User: The target is a RidA family protein from Alphaproteobacteria: MPGVIKRFVNGDPSLKTFQAHAPWAEAVEVPPGATFLFLSGQVPPPLHEEADPDDPASYGSTEDQTRGALALIRRLLADKGYALGDIVKMTAYLCADPAKGGGLDLDGFGAAYRKFFSATGPLPARTRVEVRQLMSAAWLVEIEVIAAKVQQNEMGDEE

The starting design is a 65-residue minibinder: SEREERISEVYSLIAADLAEIGQIKRMLRHGGNLTDEERKELEDELEEVKEELREYEEEEDELLQ

Where does it sit?

Advisor: Its first helix lies across a helical patch of the target, around Ala71, Leu72, Arg74 and Arg75, and continues along the target's Pro45 to Asp54 loop. Its second helix reaches that loop's Glu49. All structures are computed, and every effect on binding reflects a model's assessment of the interface rather than a measurement.

User: What does Ser8Asp/Tyr11Glu/Arg29Lys do to the binder?

Advisor: Predicted affinity rises, making this the incumbent, the design to beat. Position 11 trades a hydrogen bond to the target's Arg67 for a salt bridge to Arg74, which Asp8 also leans against. Lys29 preserves the salt bridges to the target's Asp52 and Asp54. Acids plausibly suit the arginine-rich patch, though no substitution is isolated.

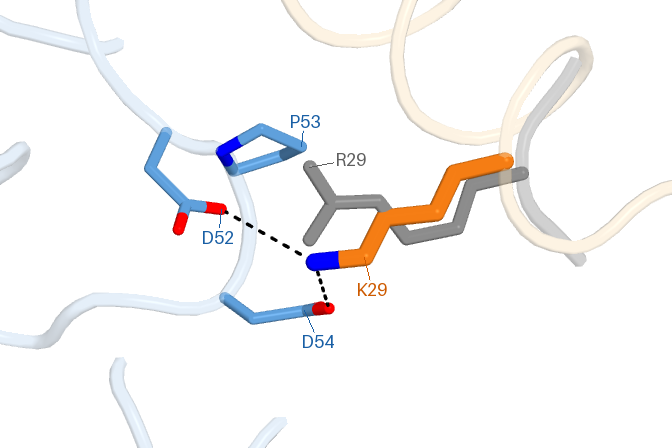
Arg29Lys beside target Asp52, Pro53 and Asp54, with the old side chain gray, the new orange and target residues blue. These views use one predicted model apiece and draw its polar contacts as dashes; the discussion ignores those that don't recur across predictions.

User: And Leu13Arg/Lys29Ala?

Advisor: Predicted affinity falls sharply, and the binder cannot be placed reliably. Arg13 would bring positive charge to the target's Arg75, where leucine rested, while Ala29 cannot form lysine's salt bridges. Either could be responsible.

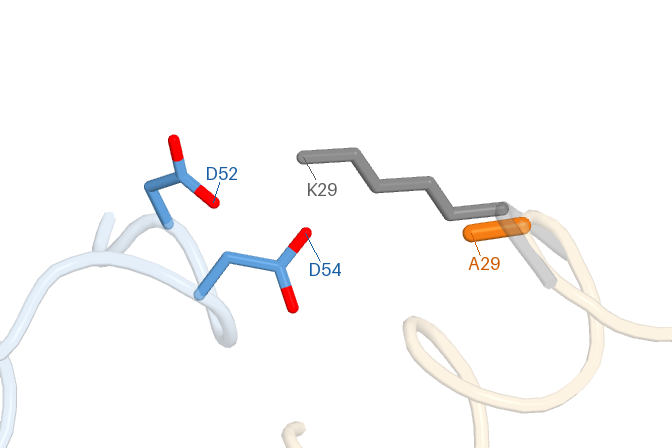
Lys29Ala overlaid on the earlier pose, near target Asp52 and Asp54.

User: What about Glu11Leu/Ala16Asn/Ile21Glu?

Advisor: This is a large predicted loss, with no dependable structure. Leu11 cannot pair with the target's Arg74, Asn16 may crowd Arg75, and Glu21 would put an acid where isoleucine touched the target's Glu49.

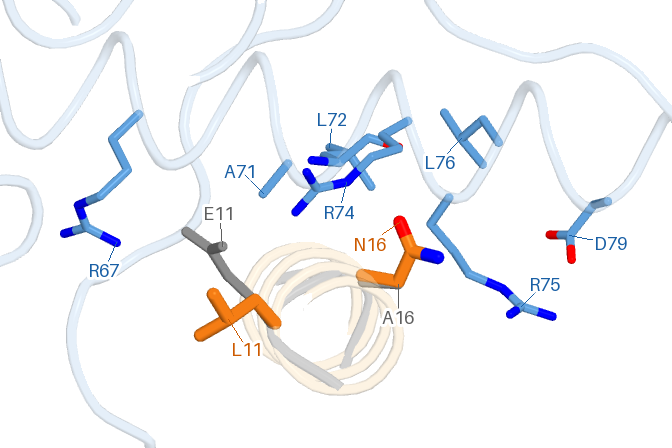
Glu11Leu/Ala16Asn overlaid on the earlier pose, near target Ala71, Arg74 and Arg75.

User: How does Ser1Gly/Lys25Leu fare?

Advisor: It is a better predicted binder and becomes the incumbent. Position 25 gives up hydrogen bonds to the target's backbone at Glu49 and Ala51, and instead nestles against Ala51 and Pro53. The binder's Lys50 also gains a salt bridge to the target's Glu50. Position 1 makes no lasting contact, so leucine's nonpolar fit is the likelier cause.

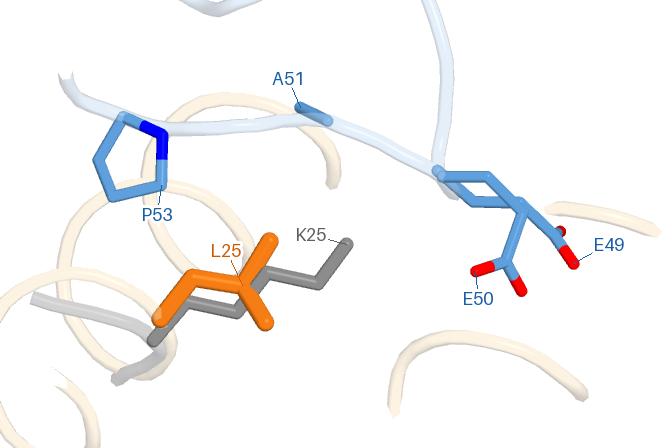
Lys25Leu beside target Glu49, Ala51 and Pro53.

User: What happens with Ser12Glu/Leu18Tyr/Gly22Trp?

Advisor: Predicted affinity drops steeply, leaving the binder's position uncertain. Ser12 hydrogen-bonded to the target's Ala71 backbone and Arg74, and glutamate may be too long there. The two aromatic rings may also crowd the target's Pro46 to His48 stretch, which Leu18 contacted and Gly22 only grazed.

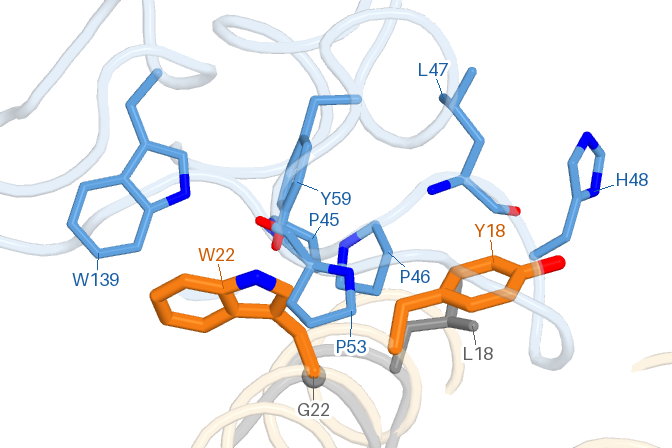
Leu18Tyr/Gly22Trp overlaid on the earlier pose, near target Pro46, Leu47 and His48.

User: And Glu2Ala/Met27Ala/Lys50Arg?

Advisor: Predicted affinity is essentially unchanged, so the incumbent stays. Positions 2 and 27 have no consistent target contact. Arg50 keeps the salt bridge to the target's Glu50 and adds a hydrogen bond to the Glu49 backbone, without evident benefit.

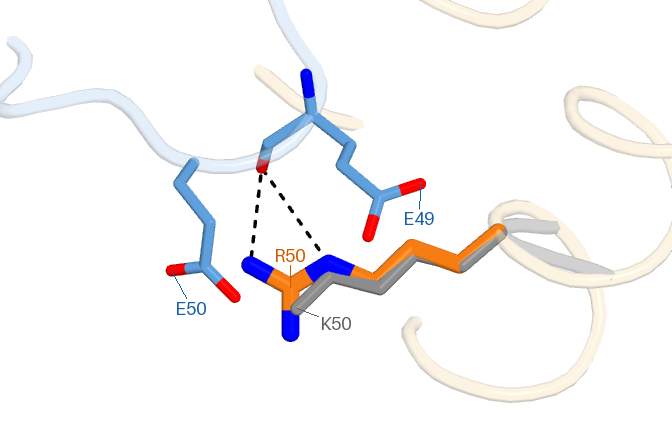
Lys50Arg beside target Glu49 and Glu50.

User: What does Ala15Phe/Ala19Ile/Leu25Tyr do?

Advisor: It is predicted to weaken binding greatly, and no trustworthy arrangement emerges. Both alanines sit against the target's Leu72, and Leu25 against Ala51 and Pro53. All three replacements are larger and may hold the helix off the surface.

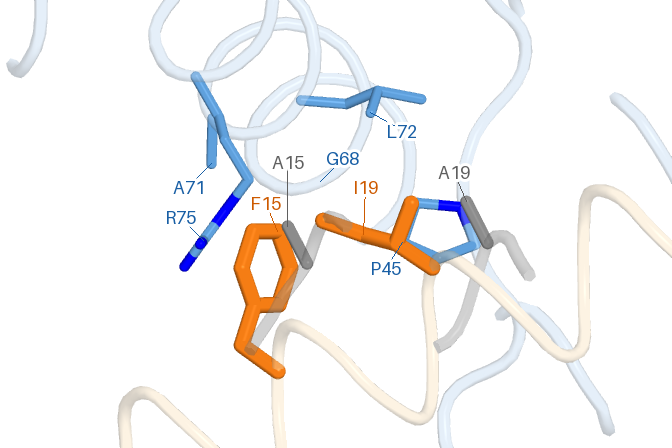
Ala15Phe/Ala19Ile near target Ala71, Leu72 and Arg75.

User: How about Glu11Met/Ala16Phe/Lys29Leu?

Advisor: The variant is a much poorer predicted binder. Met11 reaches the target's Phe116, and Phe16 spreads from Arg75 onto Leu72 and Leu76. However, the salt bridges to the target's Arg74, Asp52 and Asp54 disappear, and the added nonpolar contact apparently cannot compensate.

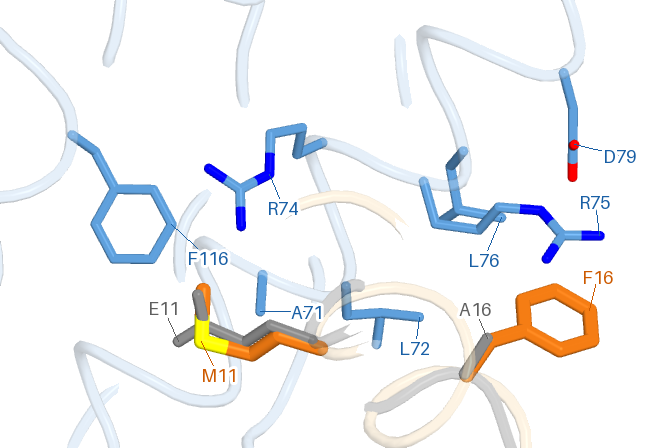
Glu11Met/Ala16Phe near target Leu72, Arg74, Arg75 and Phe116.

User: And Glu11Arg/Ala16Val/Lys50Glu?

Advisor: Predicted affinity decreases greatly, with no reliable placement. Two salt bridges become potential repulsions: Arg11 would face the target's Arg74, and Glu50 the target's Glu49 and Glu50. Val16 also adds bulk beside the target's Arg75.

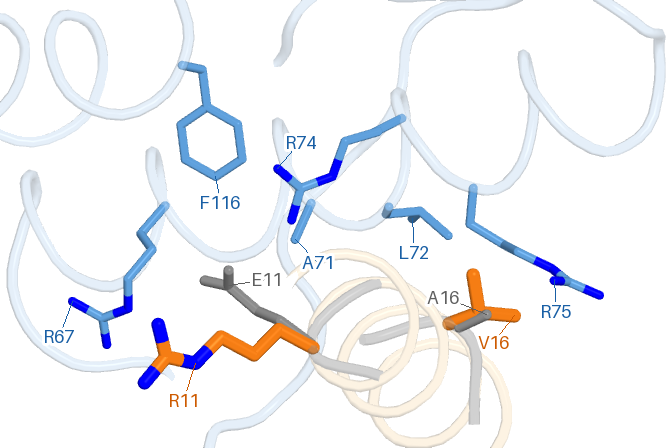
Glu11Arg/Ala16Val overlaid on the earlier pose, near target Arg74 and Arg75.

User: What comes of Ala15Ile/Ala19Glu/Lys50Tyr?

Advisor: A large predicted loss results, and the binder docks differently. Positions 15 and 19 leave the target's Leu72, with Ile15 moving to Arg67 and Phe116 and Glu19 pairing with Arg74. Tyr50 lies along the target's Pro46 to Glu49, without lysine's salt bridge. The original fit may not accommodate these side chains.

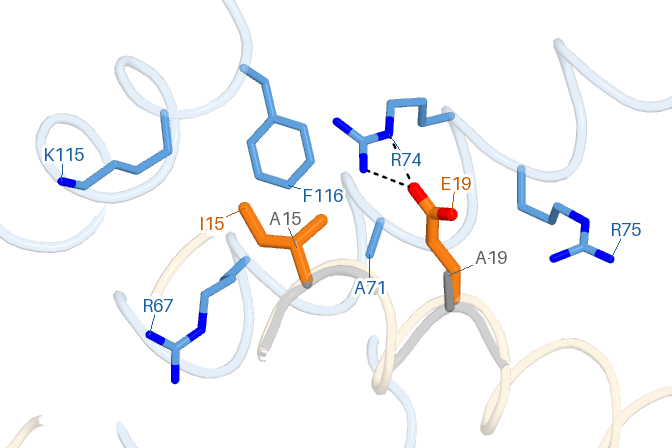
Ala15Ile/Ala19Glu near target Arg67, Arg74 and Phe116, with the old binder overlaid on the new pose.

User: What about Asp8Glu/Ala16Val/Leu53Met?

Advisor: Predicted affinity falls a long way, and the contacts do not clearly explain it. Glu8 retains aspartate's contacts with the target's Arg74, Val16 adds Leu72 to Arg75, and Met53 meets Glu49 more fully. The binder's Glu11 does lose touch with the target's Ala71, perhaps because valine displaces the helix.

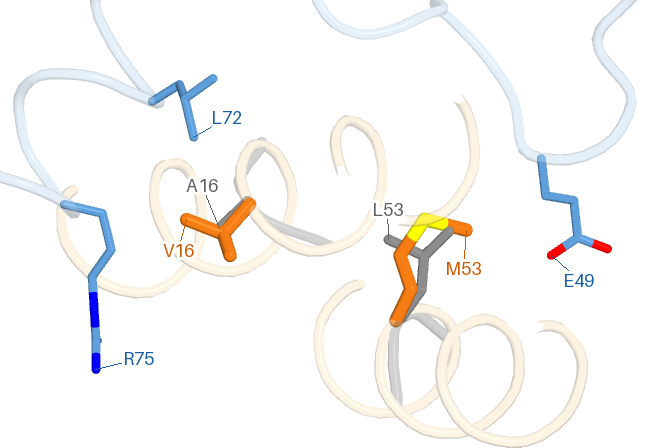
Ala16Val/Leu53Met beside target Glu49, Leu72 and Arg75.

User: And Glu4Gln/Lys50Arg?

Advisor: Predicted affinity holds about level, and neither is kept. Position 4 forms no stable contact. Arg50 again adds a hydrogen bond to the target's Glu49 backbone, a reminder that an extra bond need not improve a design.

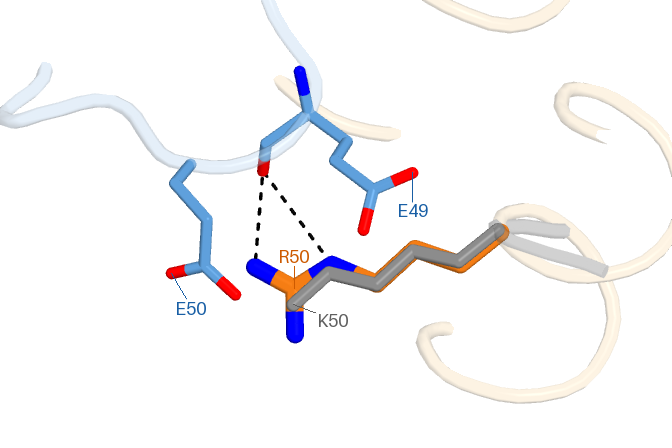
Lys50Arg near target Glu49 and Glu50.

User: How does Leu13Ile/Leu18Tyr/Ala19Ser do?

Advisor: It is a far poorer predicted binder, with no convincing docked structure. All three alter nonpolar contacts with the target: position 13 at Arg75, 18 at Leu47 and His48, and 19 at Leu72. Changed shape or added polarity could be at fault.

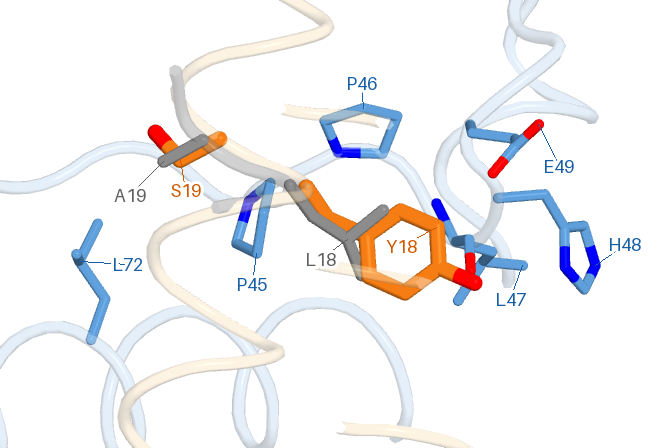
Leu18Tyr/Ala19Ser overlaid on the earlier pose, near target Leu47, His48 and Leu72.

User: What does Leu13Phe/Ala19Met/Arg54Asn do?

Advisor: Predicted affinity decreases. Phe13 still rests on the target's Arg75, and Met19 extends beyond Leu72 to Val43 and Pro45. But Asn54 loses the salt bridge to the target's Glu49, and the binder's Arg26 leaves Trp139 for the target's Asp54 and Tyr59. The lost contacts may outweigh the new ones.

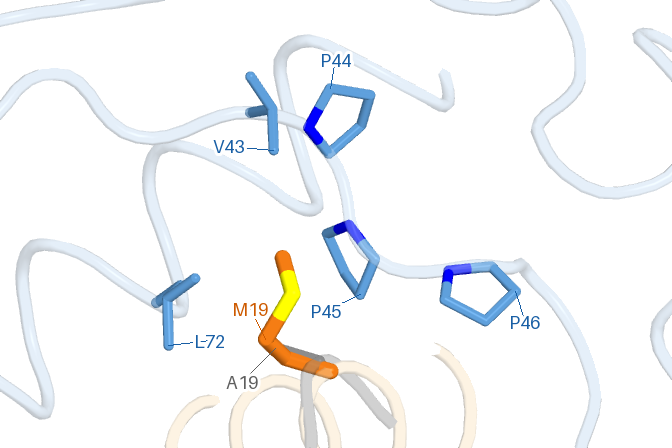
Ala19Met beside target Val43, Pro45 and Leu72.

User: And Glu11Val/Leu25Met?

Advisor: This is predicted to weaken binding. Val11 only brushes the target's Ala71 and Arg74, forfeiting the salt bridge, while Met25 keeps the target's Pro53 but loses Ala51. Both losses could contribute.

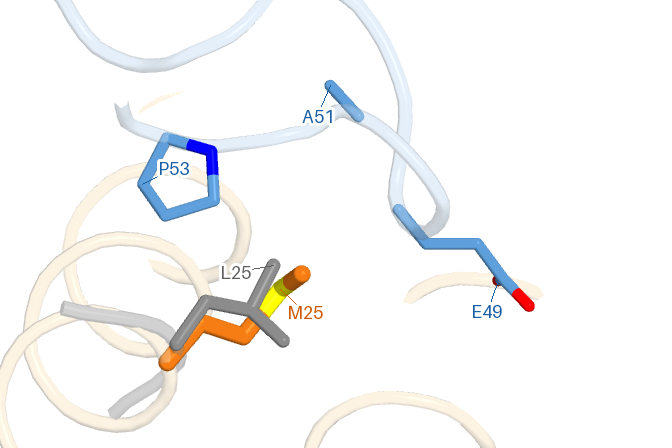
Leu25Met beside target Ala51 and Pro53.

User: What about Leu18Met/Ala19Asp?

Advisor: The predicted loss is large, and the complex is too uncertain to interpret. Asp19 would press a charge against the target's nonpolar Leu72, and Met18 may fit Leu47 and His48 less well than leucine.

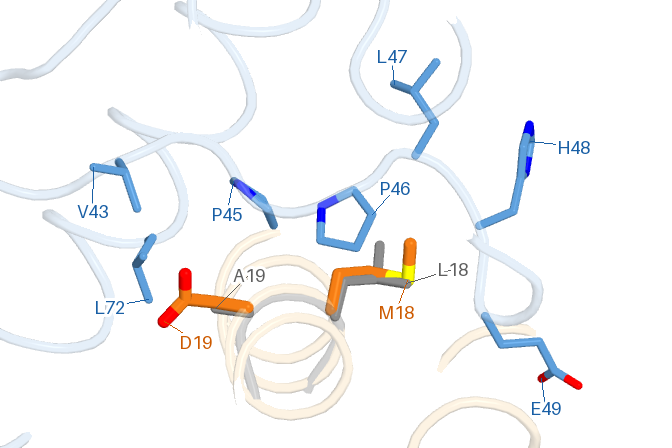
Leu18Met/Ala19Asp overlaid on the earlier pose, near target Leu47, His48 and Leu72.

User: How does Glu11Tyr/Leu13Ile/Leu18Thr fare?

Advisor: Predicted affinity falls heavily, without a dependable binding position. Restoring Tyr11 removes the acid paired with the target's Arg74. Isoleucine and threonine branch close to the backbone and favor helices less than leucine, which may disturb contacts with the target's Arg75, Leu47 and His48.

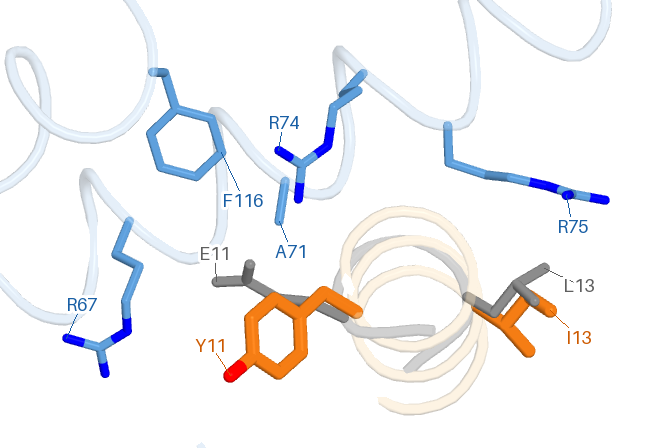
Glu11Tyr/Leu13Ile overlaid on the earlier pose, near target Arg74 and Arg75.

User: And Glu45Arg/Lys50Arg/Glu51Lys?

Advisor: This brings a predicted gain and a new incumbent. Arg50 adds the same bond to the target's Glu49 backbone seen in two neutral trials, while positions 45 and 51 make no persistent contact. Contacts alone therefore do not explain it. Replacing two acids with bases may make the second helix more attractive to the target's acidic loop.

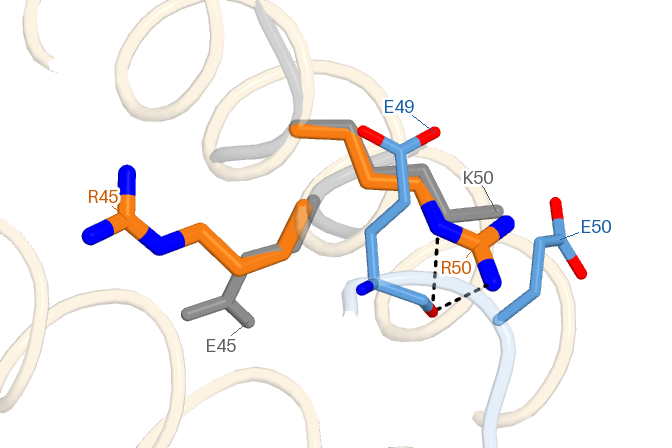
Glu45Arg/Lys50Arg, with target Glu49 and Glu50.

User: What does Ser12Ala/Leu13His do?

Advisor: Predicted affinity falls. Ala12 lacks serine's hydrogen bonds to the target's Ala71 and Arg74, and the binder's Asp8 and Glu11 also lose their bonds to Arg74. His13 gains a hydrogen bond to the target's Arg75, apparently too little to replace that network.

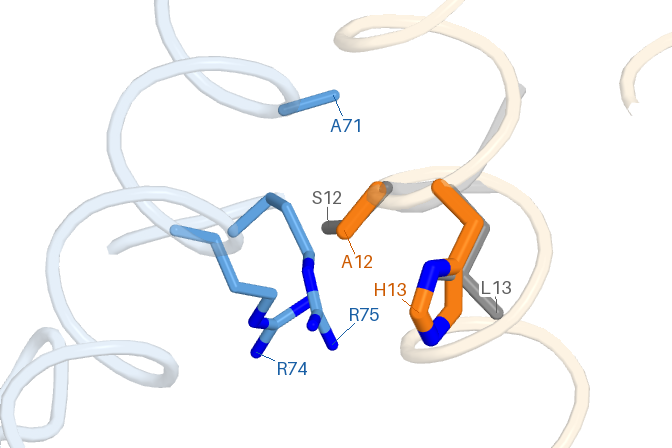
Ser12Ala/Leu13His beside target Ala71, Arg74 and Arg75.

User: Which design is best overall?

Advisor: The incumbent carrying Ser1Gly/Ser8Asp/Tyr11Glu/Lys25Leu/Arg29Lys/Glu45Arg/Lys50Arg/Glu51Lys is a far better predicted binder than the start, with a confidently modelled interface.

Its sequence is: GEREERIDEVESLIAADLAEIGQILRMLKHGGNLTDEERKELEDRLEEVRKELREYEEEEDELLQ

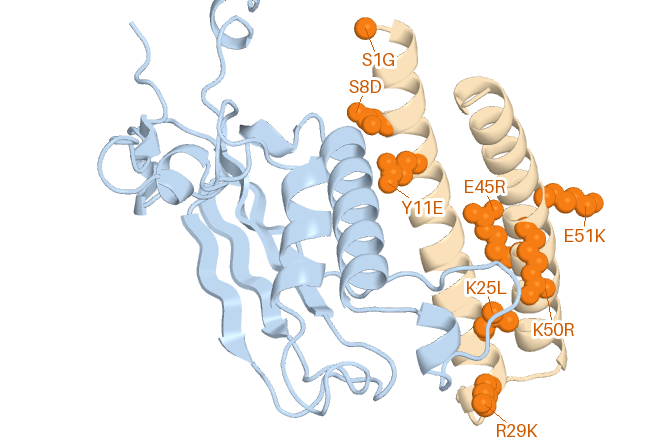
The final complex, with the target pale blue, the binder pale orange and side chains that differ from the start as orange spheres.

User: What does this target want from a binder?

Advisor: The predictions favor matching charges at both ends of the site, with a close nonpolar fit between. The binder's Asp8, Glu11 and Ser12 gather around the target's Arg74. At the other end, the binder's Lys29 pairs with the target's Asp52 and Asp54, supported by Arg26 and His30, while the binder's Arg50 and Arg54 engage the target's Glu50 and Glu49. Extra positive charge on the second helix may help.

Between them, the predictions favor small alanines at binder positions 15, 16 and 19 against the target's helix, and leucines at 13, 18 and 25. They disfavor enlarging those alanines, placing an acid against the target's Leu72, and removing or reversing the salt bridges. Because every trial combines substitutions, these preferences remain inferences.